Biochemist: The target is an N-acetyltransferase domain-containing protein from Cytophagales: MIRLATEKDLDTINEIYNYEVLNSEYNVDTCAVTSEERLNWFAYHQTKNLPILVKDRGGTGEIIAWASLNEWAAQGGYNKTAEVSIFVDRNVHRQGLGKELLRALMDSGAELGYKVLISRTVKGNTASLKLHQSLNFRYIGIMRRVAFKLGKWVDVQIWQKDLFI

The starting minibinder is: SRRRSGFFLSSSEFLVYLKRLALKIFKKANKKGNKKLAKKAKKLVKKVEKVIKYVKDEDELEEKIAEIINDLMDLEKAANPGRRRRRFWQ

Structure prediction before any mutation:
């Protein structure tokens, strides 16, 4: 079941995220997020109308994946543009879960009046290429050596989805 | 290749999938007598075949896959020019 996140979900959201921060070349963040920071992040998302979605396994409260829209940039001209983030629990290997969440996030974003979604992804992840292809994101380009993670410089791809109707 | 192998689709397997999508558009365009679209689709199929056969560098391969994804989007738009957007997903 895909649903909006509540405060009860934040510990699990943070656990999934922080595993990637500490262990993955594909997340360029370098510092684990504290529970207080995650709560502030949640409050900010509510205030800014930025949806946070969770995949609840069988309605049990076990969160196996999550996704959010995030502020793309501060200037008011960007207010109908958002960045997407998607995270799947490292122990979950269900195919199509990222696509399911991203589709739900796109639908929520469109309903809320967003017109453009941006995705930044670390190069070298074929699953990310397939995900973006499957939902008709357009490749914009690559930023070379823009981040340093786990002892090496990484390239970051930019993808765009237009929600205009 | 360890980051892309194991239980996940390789770049080569993904390219074969992308080729199949372009072939589907080619066959449909050819059946409808849309010669311009069929020519574009065939050109993309040949581009994918050349990438599969000749591109060995993993960085170049990933960049080519991203370009092919865009080419497929352009081809799909050309195949459905009068379609109302967001009424029909896929």
């Amino acid at each position: 079941m895909i649903r909006l996140a509540t405060e009860k979900d934040l510990d699990t959201i943070n656990e999934i995220y922080n595993y990637e921060v500490l262990n993955s070349e594909y997340n360029v963040d370098t510092c684990a997020v504290t529970s207080e920071e995650r709560l502030n992040w949640f409050a900010y998302h509510q205030t800014k109308n930025l949806p946070i979605l969770v995949k609840d396994r069988g309605g049990t409260g076990e969160i196996i994946a999550w996704a959010s829209l995030n502020e793309w940039a501060a200037q008011g001209g960007y207010n109908k543009t958002a960045e997407v983030s998607i995270f799947v629990d490292r122990n979950v290997h269900r195919q199509g879960l990222g696509k399911e969440l991203l589709r739900a996030l796109m639908d929520s974003g469109a309903e809320l009046g967003y017109k453009v979604l941006i995705s930044r992804t670390v190069k070298g992840n074929t699953a990310s290429l397939k995900l973006h292809q499957s939902l008709n994101f357009r490749y914009i380009g690559i930023m070379r050596r823009v981040a340093f993670k786990l002892g090496k410089w990484v390239d970051v791809q930019i993808w765009q989805k237009d929600l205009f109707i | 290749s360890r980051r892309r192998s194991g239980f996940f689709l390789s770049s080569s397997e993904f390219l074969v999938y992308l080729k199949r999508l372009a072939l589907k558009i080619f066959k449909k365009a050819n059946k409808k007598g849309n010669k311009k679209l069929a020519k574009k689709a065939k050109k993309l199929v040949k581009k994918v075949e050349k990438v599969i056969k000749y591109v060995k560098d993993e960085d170049e391969l990933e960049e080519k896959i991203a370009e092919i994804i865009n080419d497929l989007m352009d081809l799909e738009k050309a195949a459905n020019p009068g379609r109302r957007r967001r009424r029909f997903w896929q």

Structural biologist: All structures and effects on binding here are computational predictions, not measurements.

Biochemist: What happens with L18->G in the binder's first helix and I69->V in its third?

Structural biologist: Predicted affinity decreases sharply. Both original side chains rest against target Q133, and I69 also meets target W159. The mutant has no reliable placement. Lost packing or a helix loosened by glycine could be responsible, but the two mutations aren't separated. The starting design remains the parent sequence.

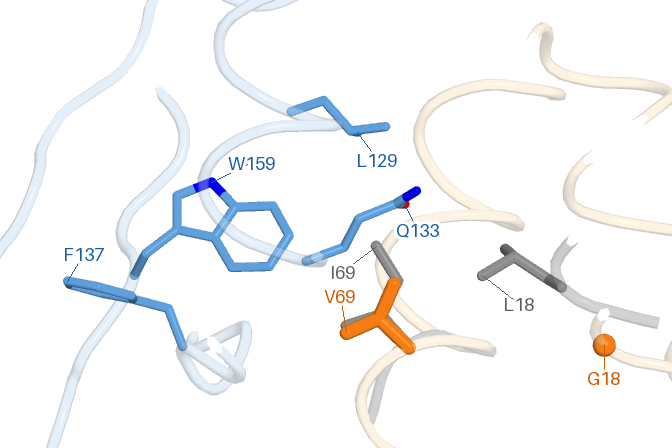
I69->V and L18->G by target Q133 and W159, with old side chains gray, new ones orange and target residues blue. The close-ups each come from a single predicted structure, whose polar contacts are dashed; only those that persist from model to model count as bonds in the text.

Biochemist: And M73->D, in helix 3?

Structural biologist: That design is predicted to bind more weakly. Methionine lies across target N136, F137 and R138, whereas aspartate gives no dependable pose. A short, charged side chain probably covers this patch poorly, even with an arginine nearby.

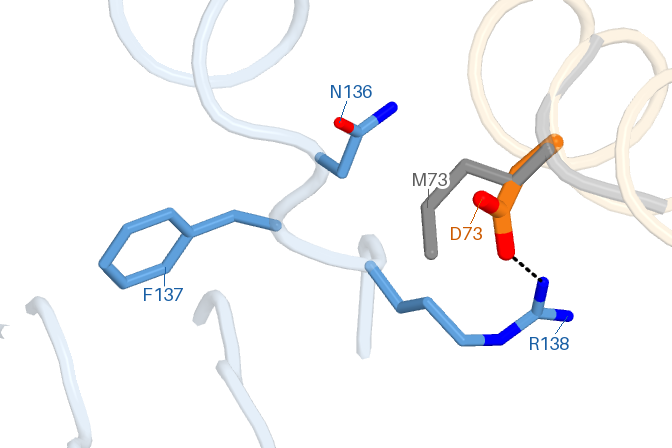
M73->D beside target N136, F137 and R138.

Biochemist: What about A66->M in the same helix?

Structural biologist: There is a large decrease in predicted affinity. Alanine sits against target Y139 and W159, and with methionine the docking becomes uncertain. Its long side chain may not fit against those rings.

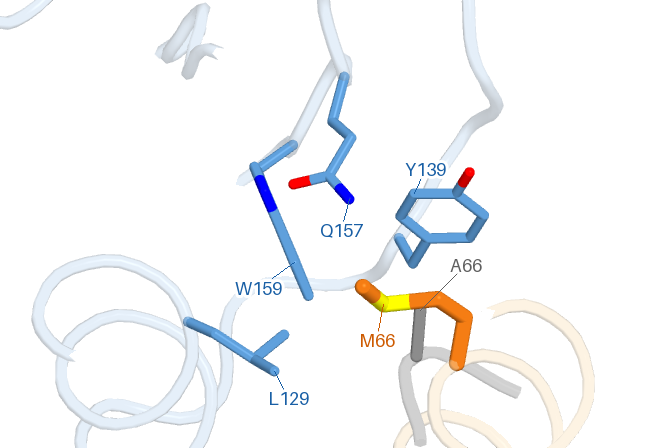
A66->M with target L129, Y139, Q157 and W159.

Biochemist: How does L9->W in helix 1 fare?

Structural biologist: Predicted affinity is essentially unchanged. Leucine grazes target T126 and K130. Tryptophan settles against K130, and binder I69 picks up target L129, but the extra contact brings no evident benefit and isn't kept.

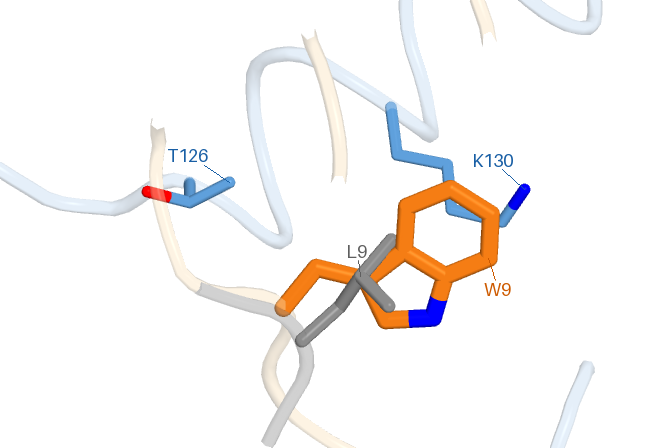
L9->W near target T126 and K130.

Biochemist: What does R3->E do in the binder's opening loop?

Structural biologist: It leaves predicted affinity about level. The pose shifts, trading faint contacts with target E25 and Y26 for equally faint ones with G98 and L131. Neither charge seems to anchor this loop.

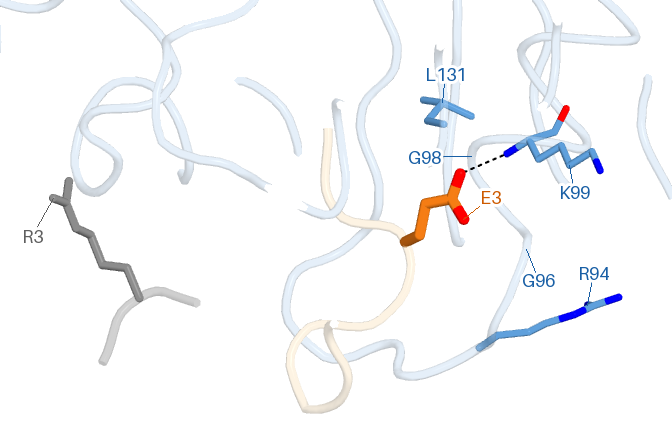
R3->E near target G98 and L131, with the old binder overlaid on the new pose.

Biochemist: And R85->H in helix 4?

Structural biologist: The design is predicted to bind about as tightly as the parent sequence. Arginine brushes target I165, and histidine, in a shifted pose, brushes F164 and I165. Such glancing contacts probably contribute little.

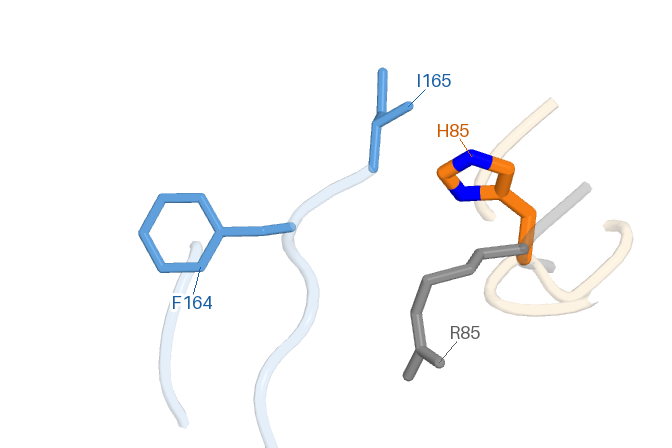
R85->H beside target F164 and I165.

Biochemist: What comes of F14->Q in helix 1?

Structural biologist: Predicted affinity decreases steeply. Phenylalanine spans T126, L129, K130 and Q133 along a target helix, and the mutant cannot be placed with confidence. Polar glutamine likely can't replace that broad, nonpolar face.

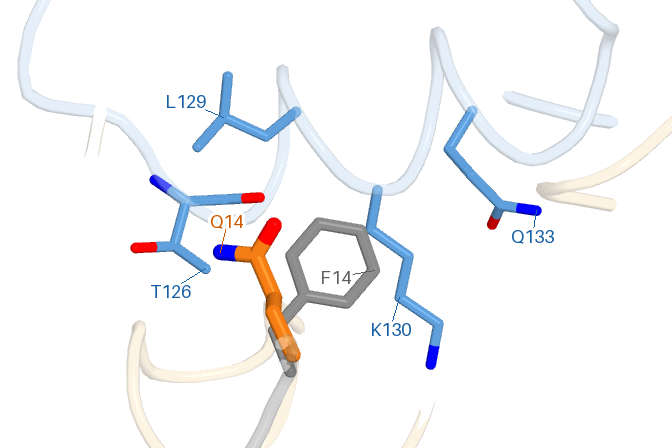
F14->Q overlaid on the earlier pose, with target T126, L129, K130 and Q133.

Biochemist: How about E63->F in helix 3?

Structural biologist: It is predicted to bind far more weakly. Glutamate forms a salt bridge with target R144, which phenylalanine cannot do. Either the lost charge or the added bulk could matter; without a trustworthy pose, I can't say which.

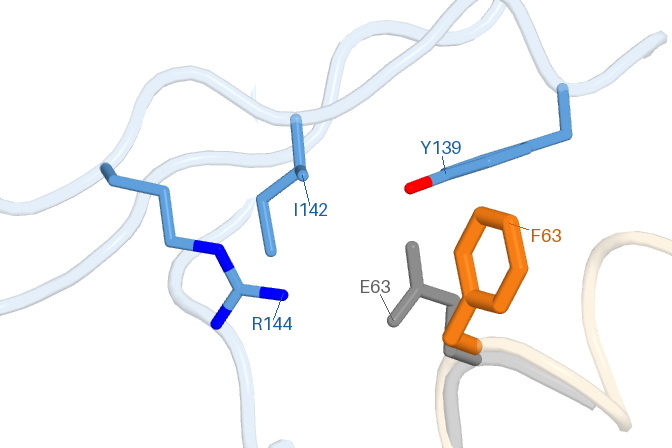
E63->F with target Y139, I142 and R144.

Biochemist: Suppose R3->Q is paired with I69->N?

Structural biologist: Predicted affinity decreases greatly, and no clear binding arrangement emerges. Binder R3 only skims the target, while I69 presses against target Q133 and W159. I suspect polar asparagine suits that spot poorly, though this design doesn't isolate it.

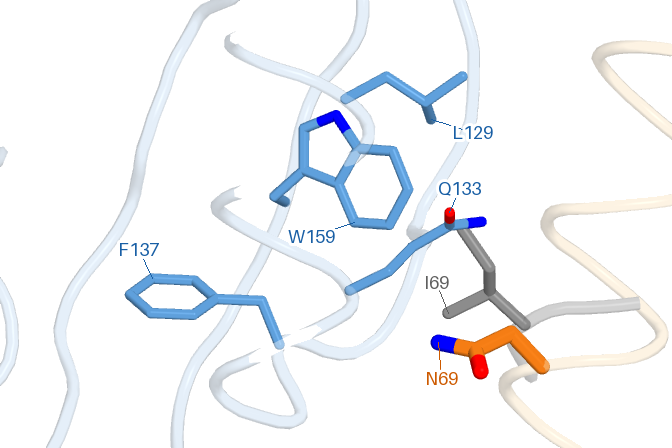
I69->N among target L129, Q133, F137 and W159.

Biochemist: And Y54->D in helix 2 with E62->Q in helix 3?

Structural biologist: This design is predicted to bind much more weakly, with its placement unresolved. Binder Y54 has no stable target contact. E62 lies against target K123 and L129 and hydrogen-bonds to Q157 and the G124 backbone. Disturbing either that network or the binder's own fold could explain the loss.

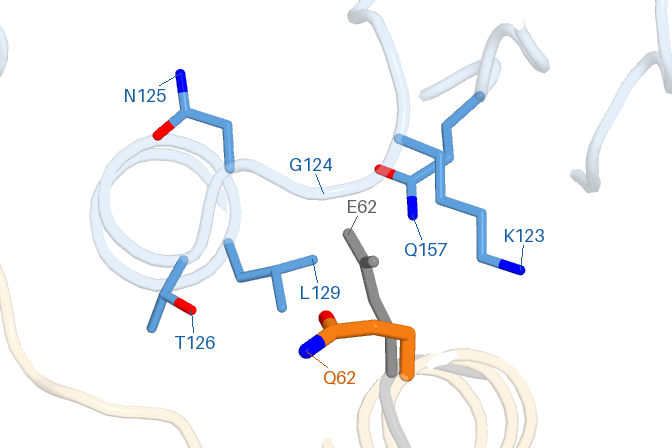
E62->Q overlaid on the earlier pose, with target K123, G124, L129 and Q157.

Biochemist: What about S10->E and I25->V, both in helix 1?

Structural biologist: Predicted affinity increases greatly, and both mutations enter the parent sequence. Serine hardly reaches target T126, whereas the longer glutamate rests against it. Binder position 25 makes no lasting target contact either way. Meanwhile, binder D59 loses its packing against target K123, and binder E63 its salt bridge to R144. The added reach may help, but the contacts don't fully explain the gain, and neither mutation can take sole credit.

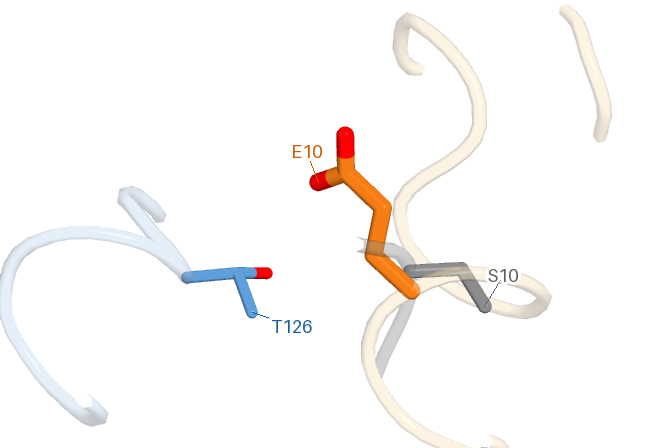
S10->E beside target T126.

Biochemist: What does E62->Q do alone on this parent sequence?

Structural biologist: Predicted affinity decreases sharply, with no convincing pose. Glutamine is nearly the same size, but it is neutral and replaces an acceptor oxygen with a donor group. The hydrogen bonds to target G124 and Q157, close to positive K123, probably depend on the carboxylate.

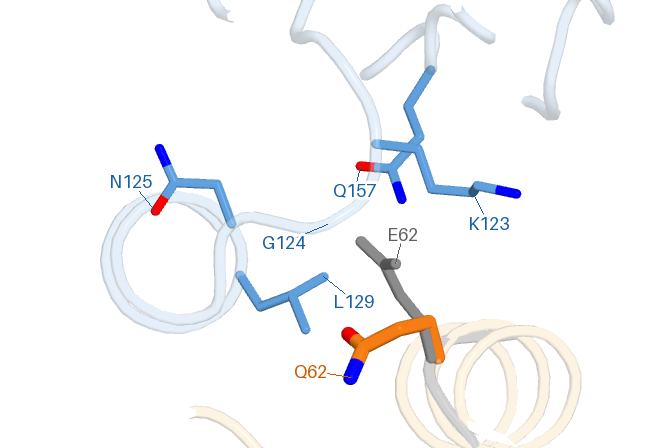
E62->Q superimposed on the earlier pose, near target K123, G124, L129 and Q157.

Biochemist: How do D74->L in helix 3 and W89->I in helix 4 fare?

Structural biologist: The design is predicted to bind far more weakly. Binder D74 forms a salt bridge with target R138, and binder W89 leans on target A110. The mutant's position is uncertain, and losing the charge pair, the large ring or both could be why.

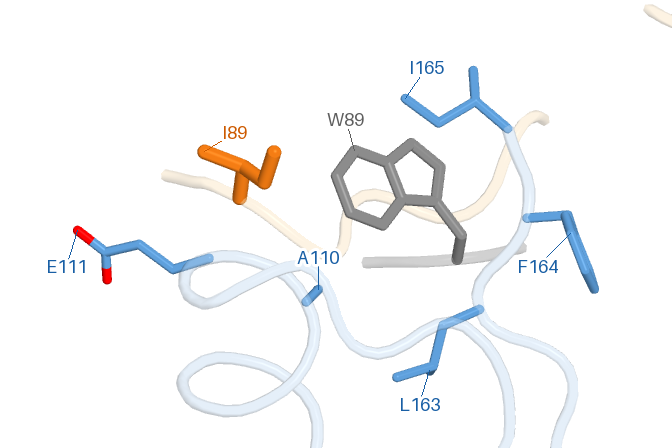
W89->I overlaid on the earlier pose, with target A110, E111 and L163.

Biochemist: And A66->V?

Structural biologist: This one is predicted to bind more tightly, so valine joins the parent sequence. It keeps alanine's partners, target Y139 and W159, and binder E63 regains its salt bridge to target R144. Compact, branched valine plausibly fills a space too shallow for methionine.

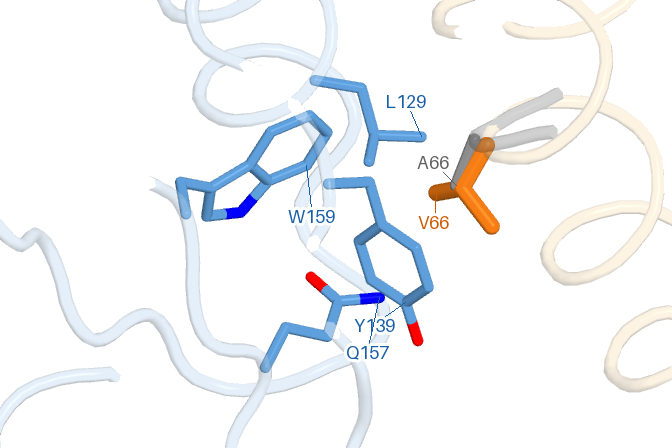
A66->V with target L129, Y139, Q157 and W159.

Biochemist: What happens with M73->L plus F88->Y in helix 4?

Structural biologist: Predicted affinity holds about steady, so neither is kept. Leucine retains target N136 and R138 but loses F137. Binder F88 just grazes target D162, while tyrosine lies against M106, A110 and L163, and binder W89 gains target I165. These changes may be minor or may offset each other.

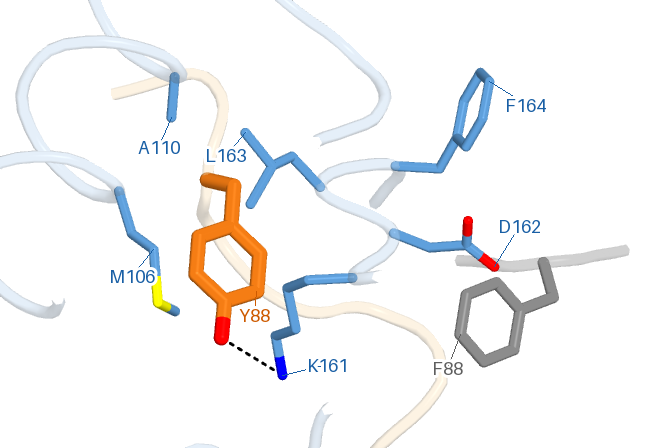
F88->Y near target M106, A110, D162 and L163, with the old binder overlaid on the new pose.

Biochemist: What about E10->Y?

Structural biologist: Predicted affinity decreases, and glutamate stays. Tyrosine still meets target T126, and binder S11 even gains a hydrogen bond to it, so the contacts don't explain the drop. Glutamate's charge or slimmer shape may suit the site better.

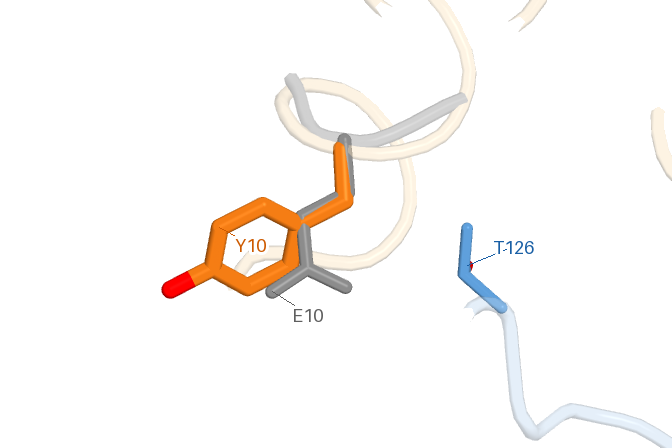
E10->Y beside target T126.

Biochemist: And M73->L with R84->F in helix 4?

Structural biologist: There is little change in predicted affinity. Leucine again holds target N136 and R138 without F137. Binder R84 sits near the like charge of target K161, and phenylalanine removes that possible repulsion but finds no steady partner. The parent sequence stands.

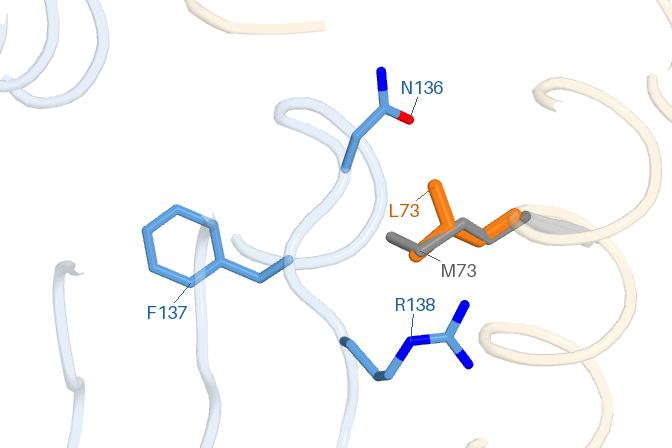
M73->L beside target N136, F137 and R138.

Biochemist: How about K32->S in helix 1 with F88->Y?

Structural biologist: Predicted affinity stays much the same, and neither carries forward. Binder position 32 has no consistent target contact before or after. Tyrosine trades a glancing touch on target D162 for packing against D107, A110 and L163, which seems to add little.

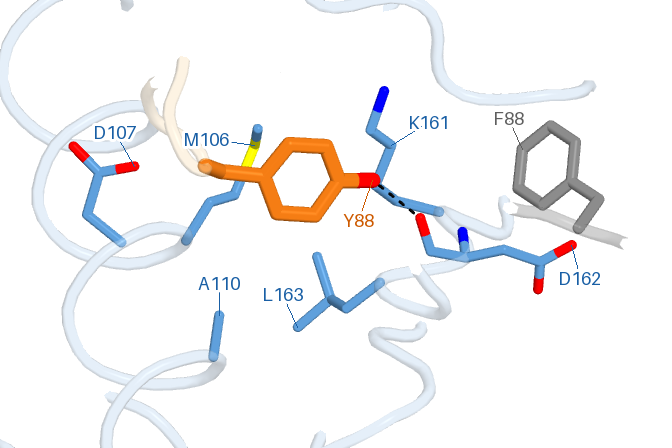
F88->Y near target D107, A110, D162 and L163, with the old binder overlaid on the new pose.

Biochemist: Which design comes out best overall?

Structural biologist: The one carrying S10->E, I25->V and A66->V, which is predicted to bind far more tightly than the start: SRRRSGFFLESSEFLVYLKRLALKVFKKANKKGNKKLAKKAKKLVKKVEKVIKYVKDEDELEEKIVEIINDLMDLEKAANPGRRRRRFWQ

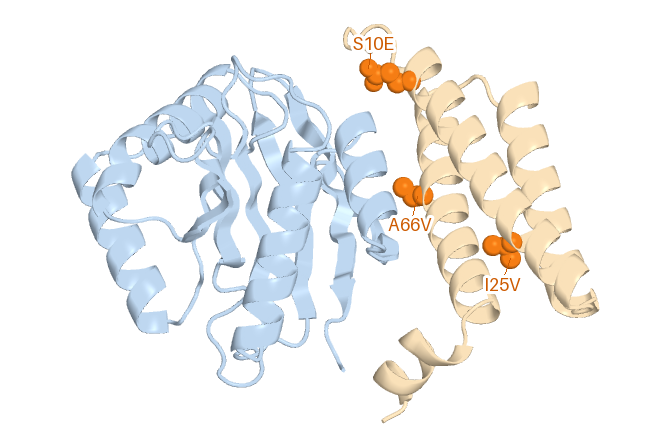
The final complex, with the target pale blue, the binder pale orange and side chains that differ from the start as orange spheres.

Biochemist: So what does this target want from a binder?

Structural biologist: The predictions favor a nonpolar core built from binder helices 1 and 3. Aromatic F14 covers target L129, K130 and Q133, and compact V66 meets target Y139 and W159. Binder L18 and I69 appear to support this core, though they change only in paired mutations. Position 73 suits methionine and seems to tolerate leucine.

Around the core, they favor acidic binder residues: E62 for its hydrogen bonds, E63 opposite target R144, E10 against target T126 and, less certainly, D74 opposite target R138.

They disfavor polar replacements in the core, a long side chain at 66, a neutral amide at 62, and the aromatic swaps at 10 and 63. Extra contact at binder positions 9 and 88 brings no clear predicted gain.